Biochemist: The site on this alpha-ribazole phosphatase from Candidatus Avacidaminococcus intestinavium mixes aromatic rings with charged and polar groups. How does a 72-residue minibinder cover the greasy parts without stranding the polar ones away from water?

The target is: MKNFYLVRHGQTNGNKSFAFQGHTNNPLNETGKKQAEKLASYLAKTKFEAIYTSDLIRTVETATPIAKQQDLPIIEIPALKEISFGEWEGQSYDEINHKWPQEVQDFFAKPGEVQICGGESFAEVQTRAWKAMEDIMEESNKEQNILIVSHGGTLRTIICKILNIHLNDIWKLGIDNVGVSRMLKKDDSCWINCINETAFLKD

The starting binder is: MRRRVDYSIDLSSISDPSIELILFLAKKFGFPVDEEAFRRVARGNGDDDEATREEADAIANEILDFPYSLIE

The predicted pose of the binder on its target:
Amino acid sequence: MKNFYLVRHGQTNGNKSFAFQGHTNNPLNETGKKQAEKLASYLAKTKFEAIYTSDLIRTVETATPIAKQQDLPIIEIPALKEISFGEWEGQSYDEINHKWPQEVQDFFAKPGEVQICGGESFAEVQTRAWKAMEDIMEESNKEQNILIVSHGGTLRTIICKILNIHLNDIWKLGIDNVGVSRMLKKDDSCWINCINETAFLKD
Amino acid sequence: MRRRVDYSIDLSSISDPSIELILFLAKKFGFPVDEEAFRRVARGNGDDDEATREEADAIANEILDFPYSLIE
Repeated sequence: MKNFYLVRHGQTNGNKSFAFQGHTNNPLNETGKKQAEKLASYLAKTKFEAIYTSDLIRTVETATPIAKQQDLPIIEIPALKEISFGEWEGQSYDEINHKWPQEVQDFFAKPGEVQICGGESFAEVQTRAWKAMEDIMEESNKEQNILIVSHGGTLRTIICKILNIHLNDIWKLGIDNVGVSRMLKKDDSCWINCINETAFLKD
Repeated sequence: MRRRVDYSIDLSSISDPSIELILFLAKKFGFPVDEEAFRRVARGNGDDDEATREEADAIANEILDFPYSLIE
């Protein structure tokens, strides 16, 4: 039986001129760094066999306190990256809404039906992220605890896959920065034990 | 208080369709907004005082920060 700890990266700063940062490789801000330390304290009594992140620095930085604490390498997996915003990147909401008014509305109303121009759909994210999950499961014979640090959209697509939730309902899942979700894997079966645990961030 | 996204939206400089996008997001995600008052301030010709405009800008920025917080 394998326990996957699915964690969204800590807080970062956005750029005040842009709606979506996309592939901008923003580091954790000061709040995000404190979140990563609290996460490491919360998980200190959980012995991990492996730590995986995306290739974006904010996921690596979130995993770093735990990795140092447990003397484990961080394995970066590009397939765990956030959704690509394509041509929306570097533009304001007003500019995007002018060019793609229906797509912007559908991103929030029917997210599973949107194709971002020059970017990805959530179905494409789900496909690459689930493939990465399957590969991790195959590499790890009898591993018990695996940490995965990824992004808000990508983690939601993984949970939707496990629970057979339509991707149009993706925003119904609350996944906060450093929120911990847990999946149990036994043979071909998966269970969700926890979604978005954040109580350890208080005080 | 530090925000996740450092937006500085000036409602006087955005288009009517983007005002409607903000109101759509407010409704979708449960932000209480007086839509008629918000539209009046956003489309205003400068009749509202600075404090009223600053409140409308702050509300707009809070609403736009929430979608960013879902992903980024």

Structural biologist: It has to match each patch in shape and chemistry. All the structures and binding changes here are computed predictions, not observations. Each design is compared with the template, the best binder so far.

Biochemist: So if I introduce R2Q into the starting binder, does binding go down?

Structural biologist: No, it is predicted to hold steady. Binder Arg2, in a loop, has no lasting contact, and glutamine only grazes target Gln11, so the charge seems to matter little. The template stays.

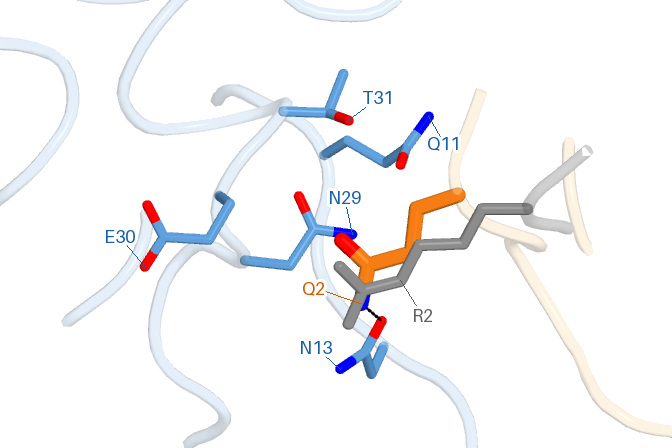
R2Q near target Gln11, Asn13 and Asn29, with the old side chain gray, the new one orange and target residues blue. Throughout, dashed lines are the polar contacts of just the one model drawn; a bond that most other predictions lack is treated as absent in the text.

Biochemist: For R4H/L21K/E72Y, which way does binding move?

Structural biologist: Sharply downward in the prediction, with no reliable pose. Binder Arg4 has no steady partner, but Leu21 rests against target Asn97 and Val104, and Glu72 forms a salt bridge with target Arg58. Adding charge at the one contact or removing it at the other could be responsible.

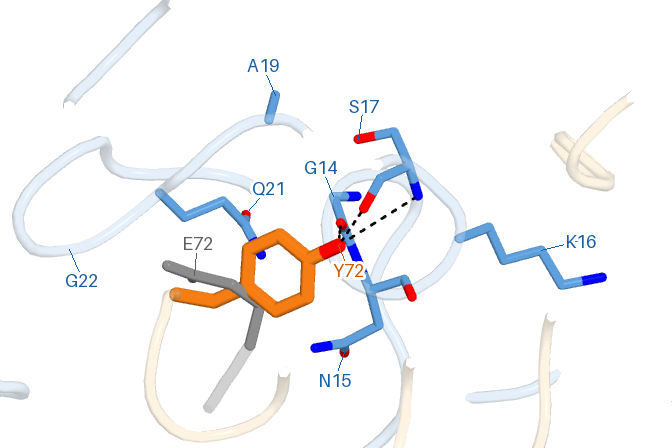
E72Y with target Asn15, Gln21 and Gly22.

Biochemist: What is your verdict on L21N/F24W/Y68F: help, hindrance or neither?

Structural biologist: A predicted help, and the new template. In the binder's first helix, Asn21 gives up leucine's contact with target Val104 but hydrogen-bonds to Tyr93, while Trp24 adds target Phe108 to its Gln105 and Ala109 contacts. In the third helix, residue 68 moves from target Gly14 and Gln21 to Phe18, Phe20 and Tyr93, aromatic company that should suit a ring without a hydroxyl. The whole pose shifts too, so no single mutation gets the credit.

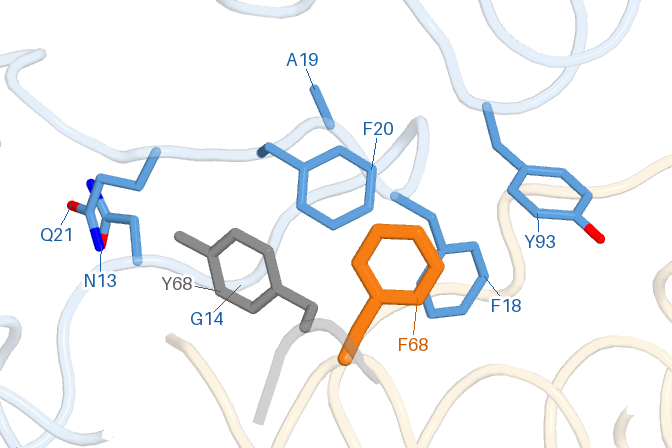
Y68F among target Phe18, Phe20, Gln21 and Tyr93.

Biochemist: Where does S13E/S69P/I71D land relative to that template?

Structural biologist: Far below it in predicted binding, without a dependable pose. Binder Ser13 only brushes target Asp94, but Ser69 bonds through its backbone to target Arg8, and Ile71 nestles among target Phe20, Phe85, Phe107 and Trp171. Proline could distort the helix, and burying aspartate among rings should be costly.

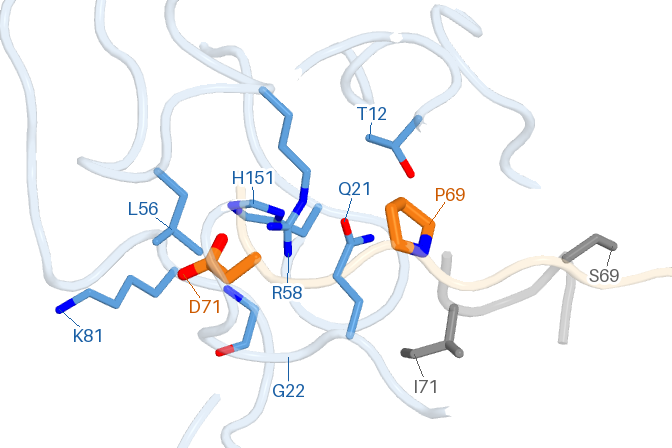
I71D and S69P laid onto the earlier pose, with target Gln21, Arg58 and Glu82.

Biochemist: Does M1N/S15D/E72V weaken binding?

Structural biologist: Yes, the prediction says it does. Binder residue 1 loses only a glancing contact. Asp15 gains a hydrogen bond to target His98, but puts a negative charge beside target Asp94, where serine's hydroxyl was a partner. Val72 keeps the backbone bond to target Arg8 and loses glutamate's hydrogen bonds to Gln21. Either polar mismatch might contribute.

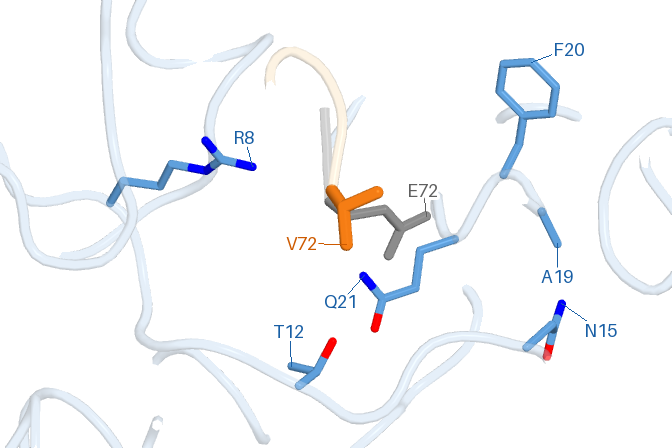
E72V with target Arg8, Asn15 and Gln21.

Biochemist: If I introduce S18V/L64Y/I71Y, does binding go down?

Structural biologist: Yes, it is predicted to drop steeply, and no convincing pose emerges. Valine cannot reproduce the hydrogen bond from binder Ser18 to target Asp94. Binder Leu64, against target Phe18 and Tyr93, and Ile71, in its aromatic pocket, both become bulkier, so crowding is also plausible.

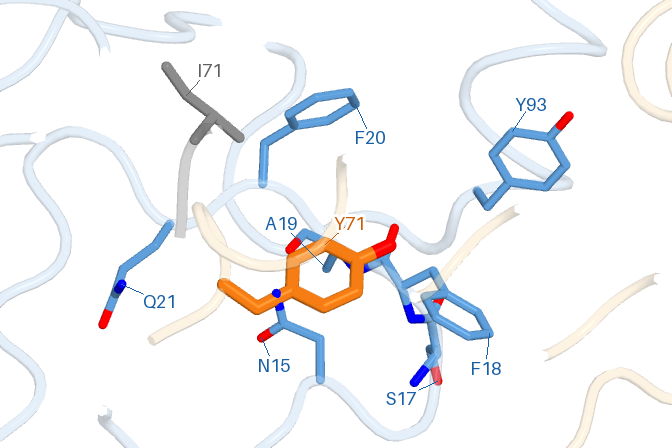
I71Y laid onto the earlier pose, with target Phe18, Phe20 and Tyr93.

Biochemist: In which direction does K28L/P67W/I71L take binding?

Structural biologist: Downward, as modelled. Binder Leu28 settles on target Phe108, which lysine hardly reaches, and Trp67 spreads beyond proline's Phe108 contact to target Phe20, Tyr93 and Val104. But Leu71 loses isoleucine's contacts with target Phe20, Glu82 and Phe122. The added bulk may unseat the helix, or leucine may fit the pocket less well.

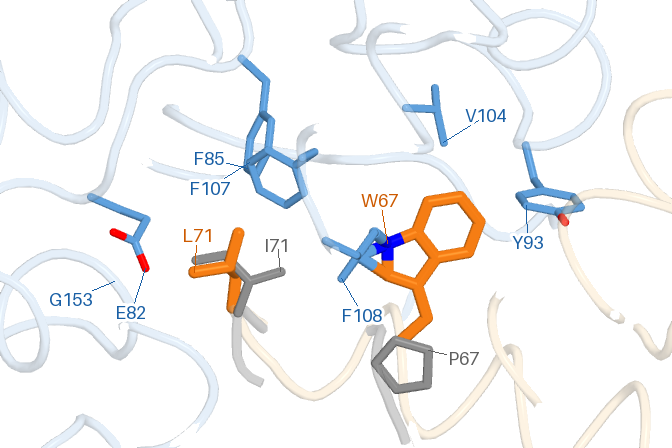
I71L and P67W with target Phe85, Tyr93, Phe107 and Phe108.

Biochemist: Is L25I a help, a hindrance or neither?

Structural biologist: A large predicted hindrance. Both side chains touch target Phe108, so the direct contact doesn't explain it. Elsewhere, some contacts form while others go, including binder Ile22 against target Tyr93 and Ile71 against target Phe20. Perhaps branching next to the backbone changes how the first helix sits.

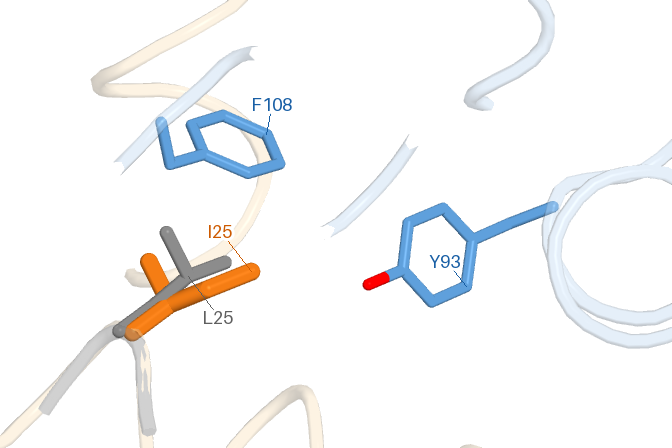
L25I with target Tyr93 and Phe108.

Biochemist: Where does L70E land against the template?

Structural biologist: Far below in the prediction, with no trustworthy pose. Binder Leu70 lies against target Trp171 while its backbone bonds to target Arg156. A nearby arginine might seem to invite glutamate, but this lone mutation suggests that covering the tryptophan with a nonpolar side chain matters more.

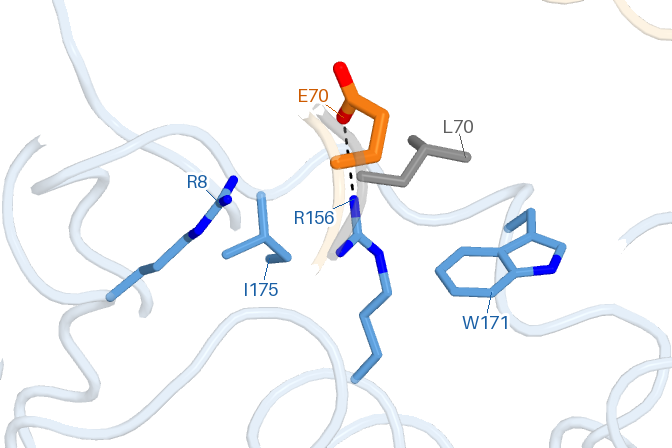
L70E with target Arg8, Arg156 and Trp171.

Biochemist: Does P17E/F29M/N61D weaken binding?

Structural biologist: Yes, severely by prediction, and the pose becomes uncertain. In the template, binder Pro17, Phe29 and Asn61 touch target Asn97, Phe108 and Phe18, respectively. The design trades a ring for a flexible chain and adds negative charges at contact positions, and I can't separate those effects.

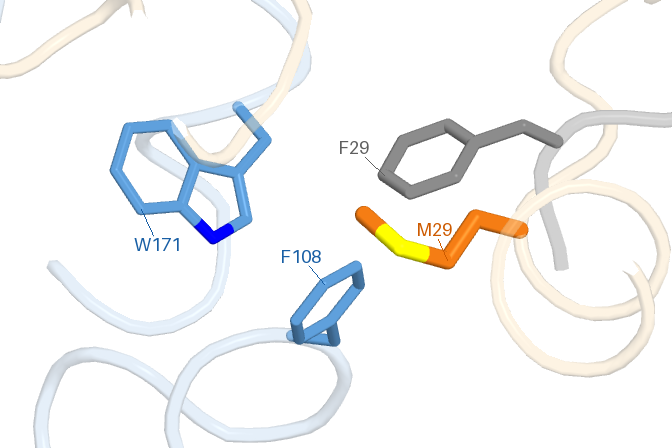
F29M with target Phe108 and Trp171.

Biochemist: So if I introduce S18A/N61S/I71T, does binding fall?

Structural biologist: Yes, the model has it falling a long way, with no credible pose. Binder Ala18 lacks the hydroxyl that bonds to target Asp94, Ser61 shortens a side chain touching target Phe18, and Thr71 brings a smaller, more polar group to the aromatic pocket. Any of these could loosen the fit.

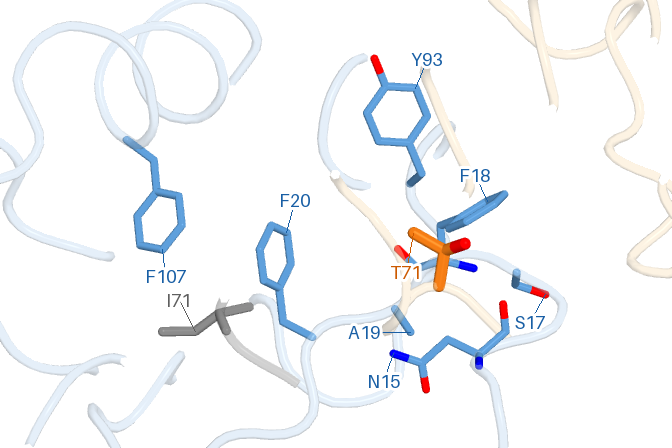
I71T laid onto the earlier pose, with target Phe20, Tyr93 and Phe107.

Biochemist: For S18D/F29I/E72L, what is the direction of any change?

Structural biologist: Strongly downward in predicted binding, again without a reliable pose. Binder Asp18 would face the like charge of target Asp94, Ile29 removes the ring against target Phe108, and Leu72 cannot make glutamate's side-chain bonds to target Gln21. These are possible causes only.

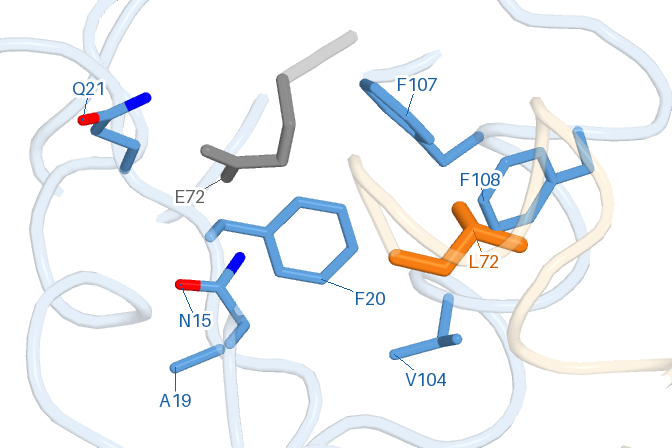
E72L laid onto the earlier pose, with target Asn15, Phe20 and Gln21.

Biochemist: And your verdict on P67A?

Structural biologist: A help, as computed, and it becomes the template. Alanine touches target Phe108 just as proline does, and binder Ile71 even loses contact with target Glu82 and Phe122, so extra packing isn't the explanation. Alanine restores a backbone NH and favors helices, which may let the third helix settle better.

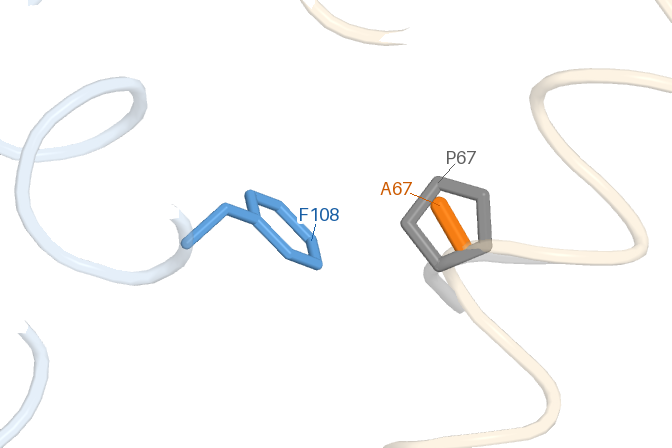
P67A beside target Phe108.

Biochemist: Where does V5L/D6E/E72P land relative to this template?

Structural biologist: Below it, by prediction. In the binder's opening loop, Leu5 packs against target Lys16 and Phe18, where valine made little contact, and Glu6 gains a salt bridge to Lys16. But Pro72 loses glutamate's hydrogen bonds to target Arg8 and Gln21, binder Ser69 lets go of Arg8, and Leu70 leaves target Trp171. Losses at the tail seem to outweigh the loop's gains.

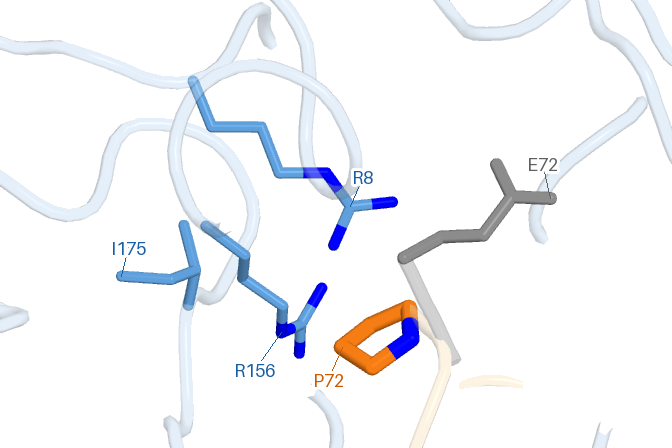
E72P with target Arg8, Arg156 and Ile175, the old binder laid onto the new pose.

Biochemist: On the template carrying Ala67, does S18A/N61S/I71T weaken binding?

Structural biologist: Yes, it is predicted to, though this time there is a pose to inspect. Binder Ala18 loses the hydrogen bond to target Asp94, and residue 61 only skims target Phe18 either way. Thr71 keeps target Phe85 and Trp171 and gains Phe122, but loses Phe20, Phe107 and Phe108. That fits a cost at position 18, 71 or both.

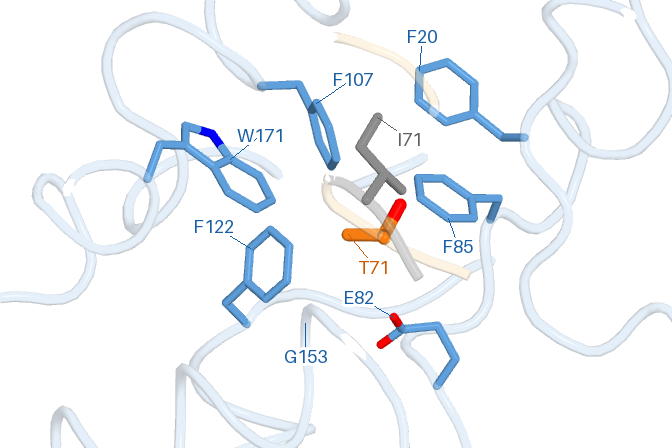
I71T among target Phe20, Phe85, Phe107, Phe122 and Trp171.

Biochemist: If I introduce I14L/W24F/S69D, does binding go down?

Structural biologist: No, it is predicted to go up, making this the template. Binder Leu14 still touches target Asp94, Phe24 keeps target Gln105 and Ala109 while giving up Phe108, and Asp69 retains the backbone bond to target Arg8. Binder Val5 also gains contact with target Lys16. Aspartate may suit the positive charge near Arg8, but no salt bridge appears, and the contacts leave the gain largely unexplained.

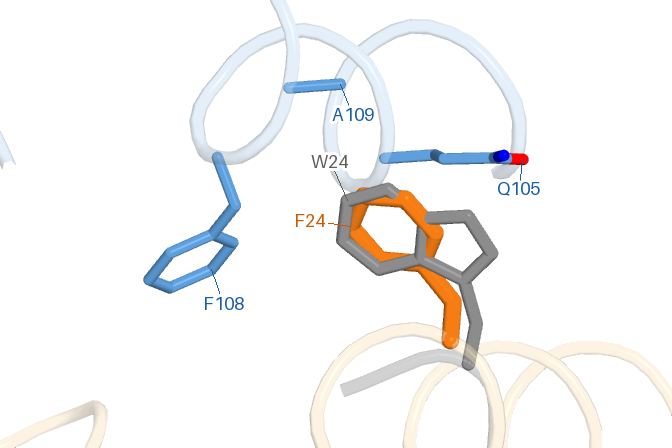
W24F with target Gln105, Phe108 and Ala109.

Biochemist: Which way does binding move with D6R/S15H/F24W?

Structural biologist: Downward in the prediction, so the template stays. Binder residue 6 has no steady contact before or after. His15 keeps serine's hydrogen bonding to target Asp94 and adds packing, while Trp24 regains target Phe108. These contacts don't account for the decline. Tryptophan at 24 appears in both an improved design and a poorer one, never as a lone mutation, so its own effect is unresolved.

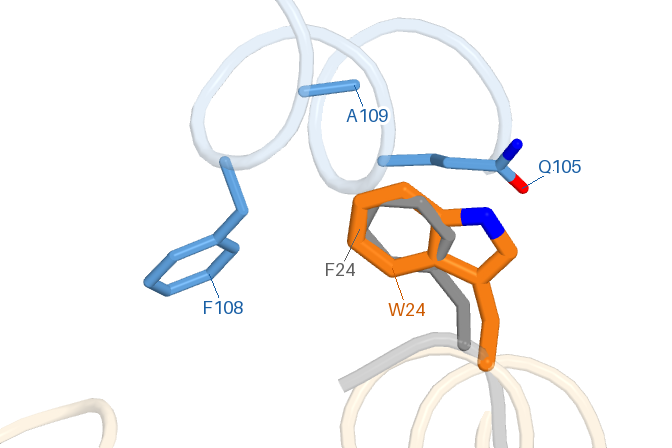
F24W with target Gln105, Phe108 and Ala109.

Biochemist: Which design is best overall?

Structural biologist: The one carrying I14L/L21N/P67A/Y68F/S69D, with Phe24 back as it began. Its predicted binding is far better than the starting binder's, and its interface is modelled with confidence.

Its sequence is: MRRRVDYSIDLSSLSDPSIENILFLAKKFGFPVDEEAFRRVARGNGDDDEATREEADAIANEILDFAFDLIE

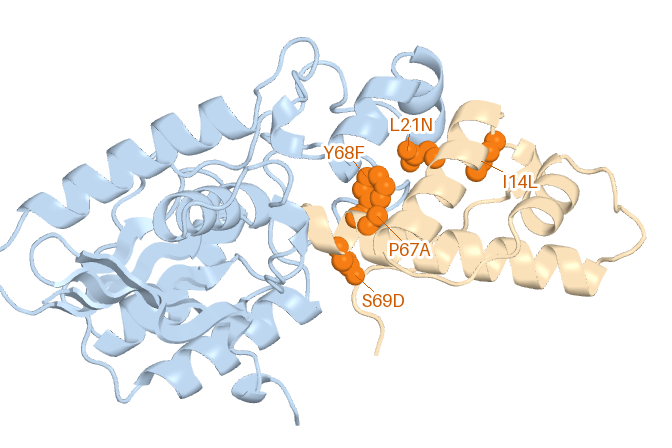
The whole final complex, with the target pale blue, the binder pale orange and side chains that differ from the start as orange spheres.

Biochemist: What does this target want from a binder?

Structural biologist: The predictions favor well-fitted nonpolar side chains on its aromatic surfaces. Lone mutations give the clearest evidence: binder Leu25 and Ala67 against target Phe108, and Leu70 against target Trp171. Grouped mutations suggest keeping binder Ile71 in the aromatic pocket, Phe68 and Leu64 against target Phe18 and Tyr93, and Phe29 on Phe108.

Around that core, they favor polar partners, again on grouped evidence: binder Ser15 and Ser18 for target Asp94, Asn21 for target Tyr93, and Glu72 for target Gln21. The backbone of the binder's tail should stay placed to bond with target Arg8 and Arg156.

They argue against isoleucine at binder position 25, glutamate at 70 and proline at 67, and more tentatively against acids facing target Asp94, polar or bulkier groups at 71, and replacing Glu72. Extra contacts alone are a poor guide, since several designs add them and are still predicted to bind less well.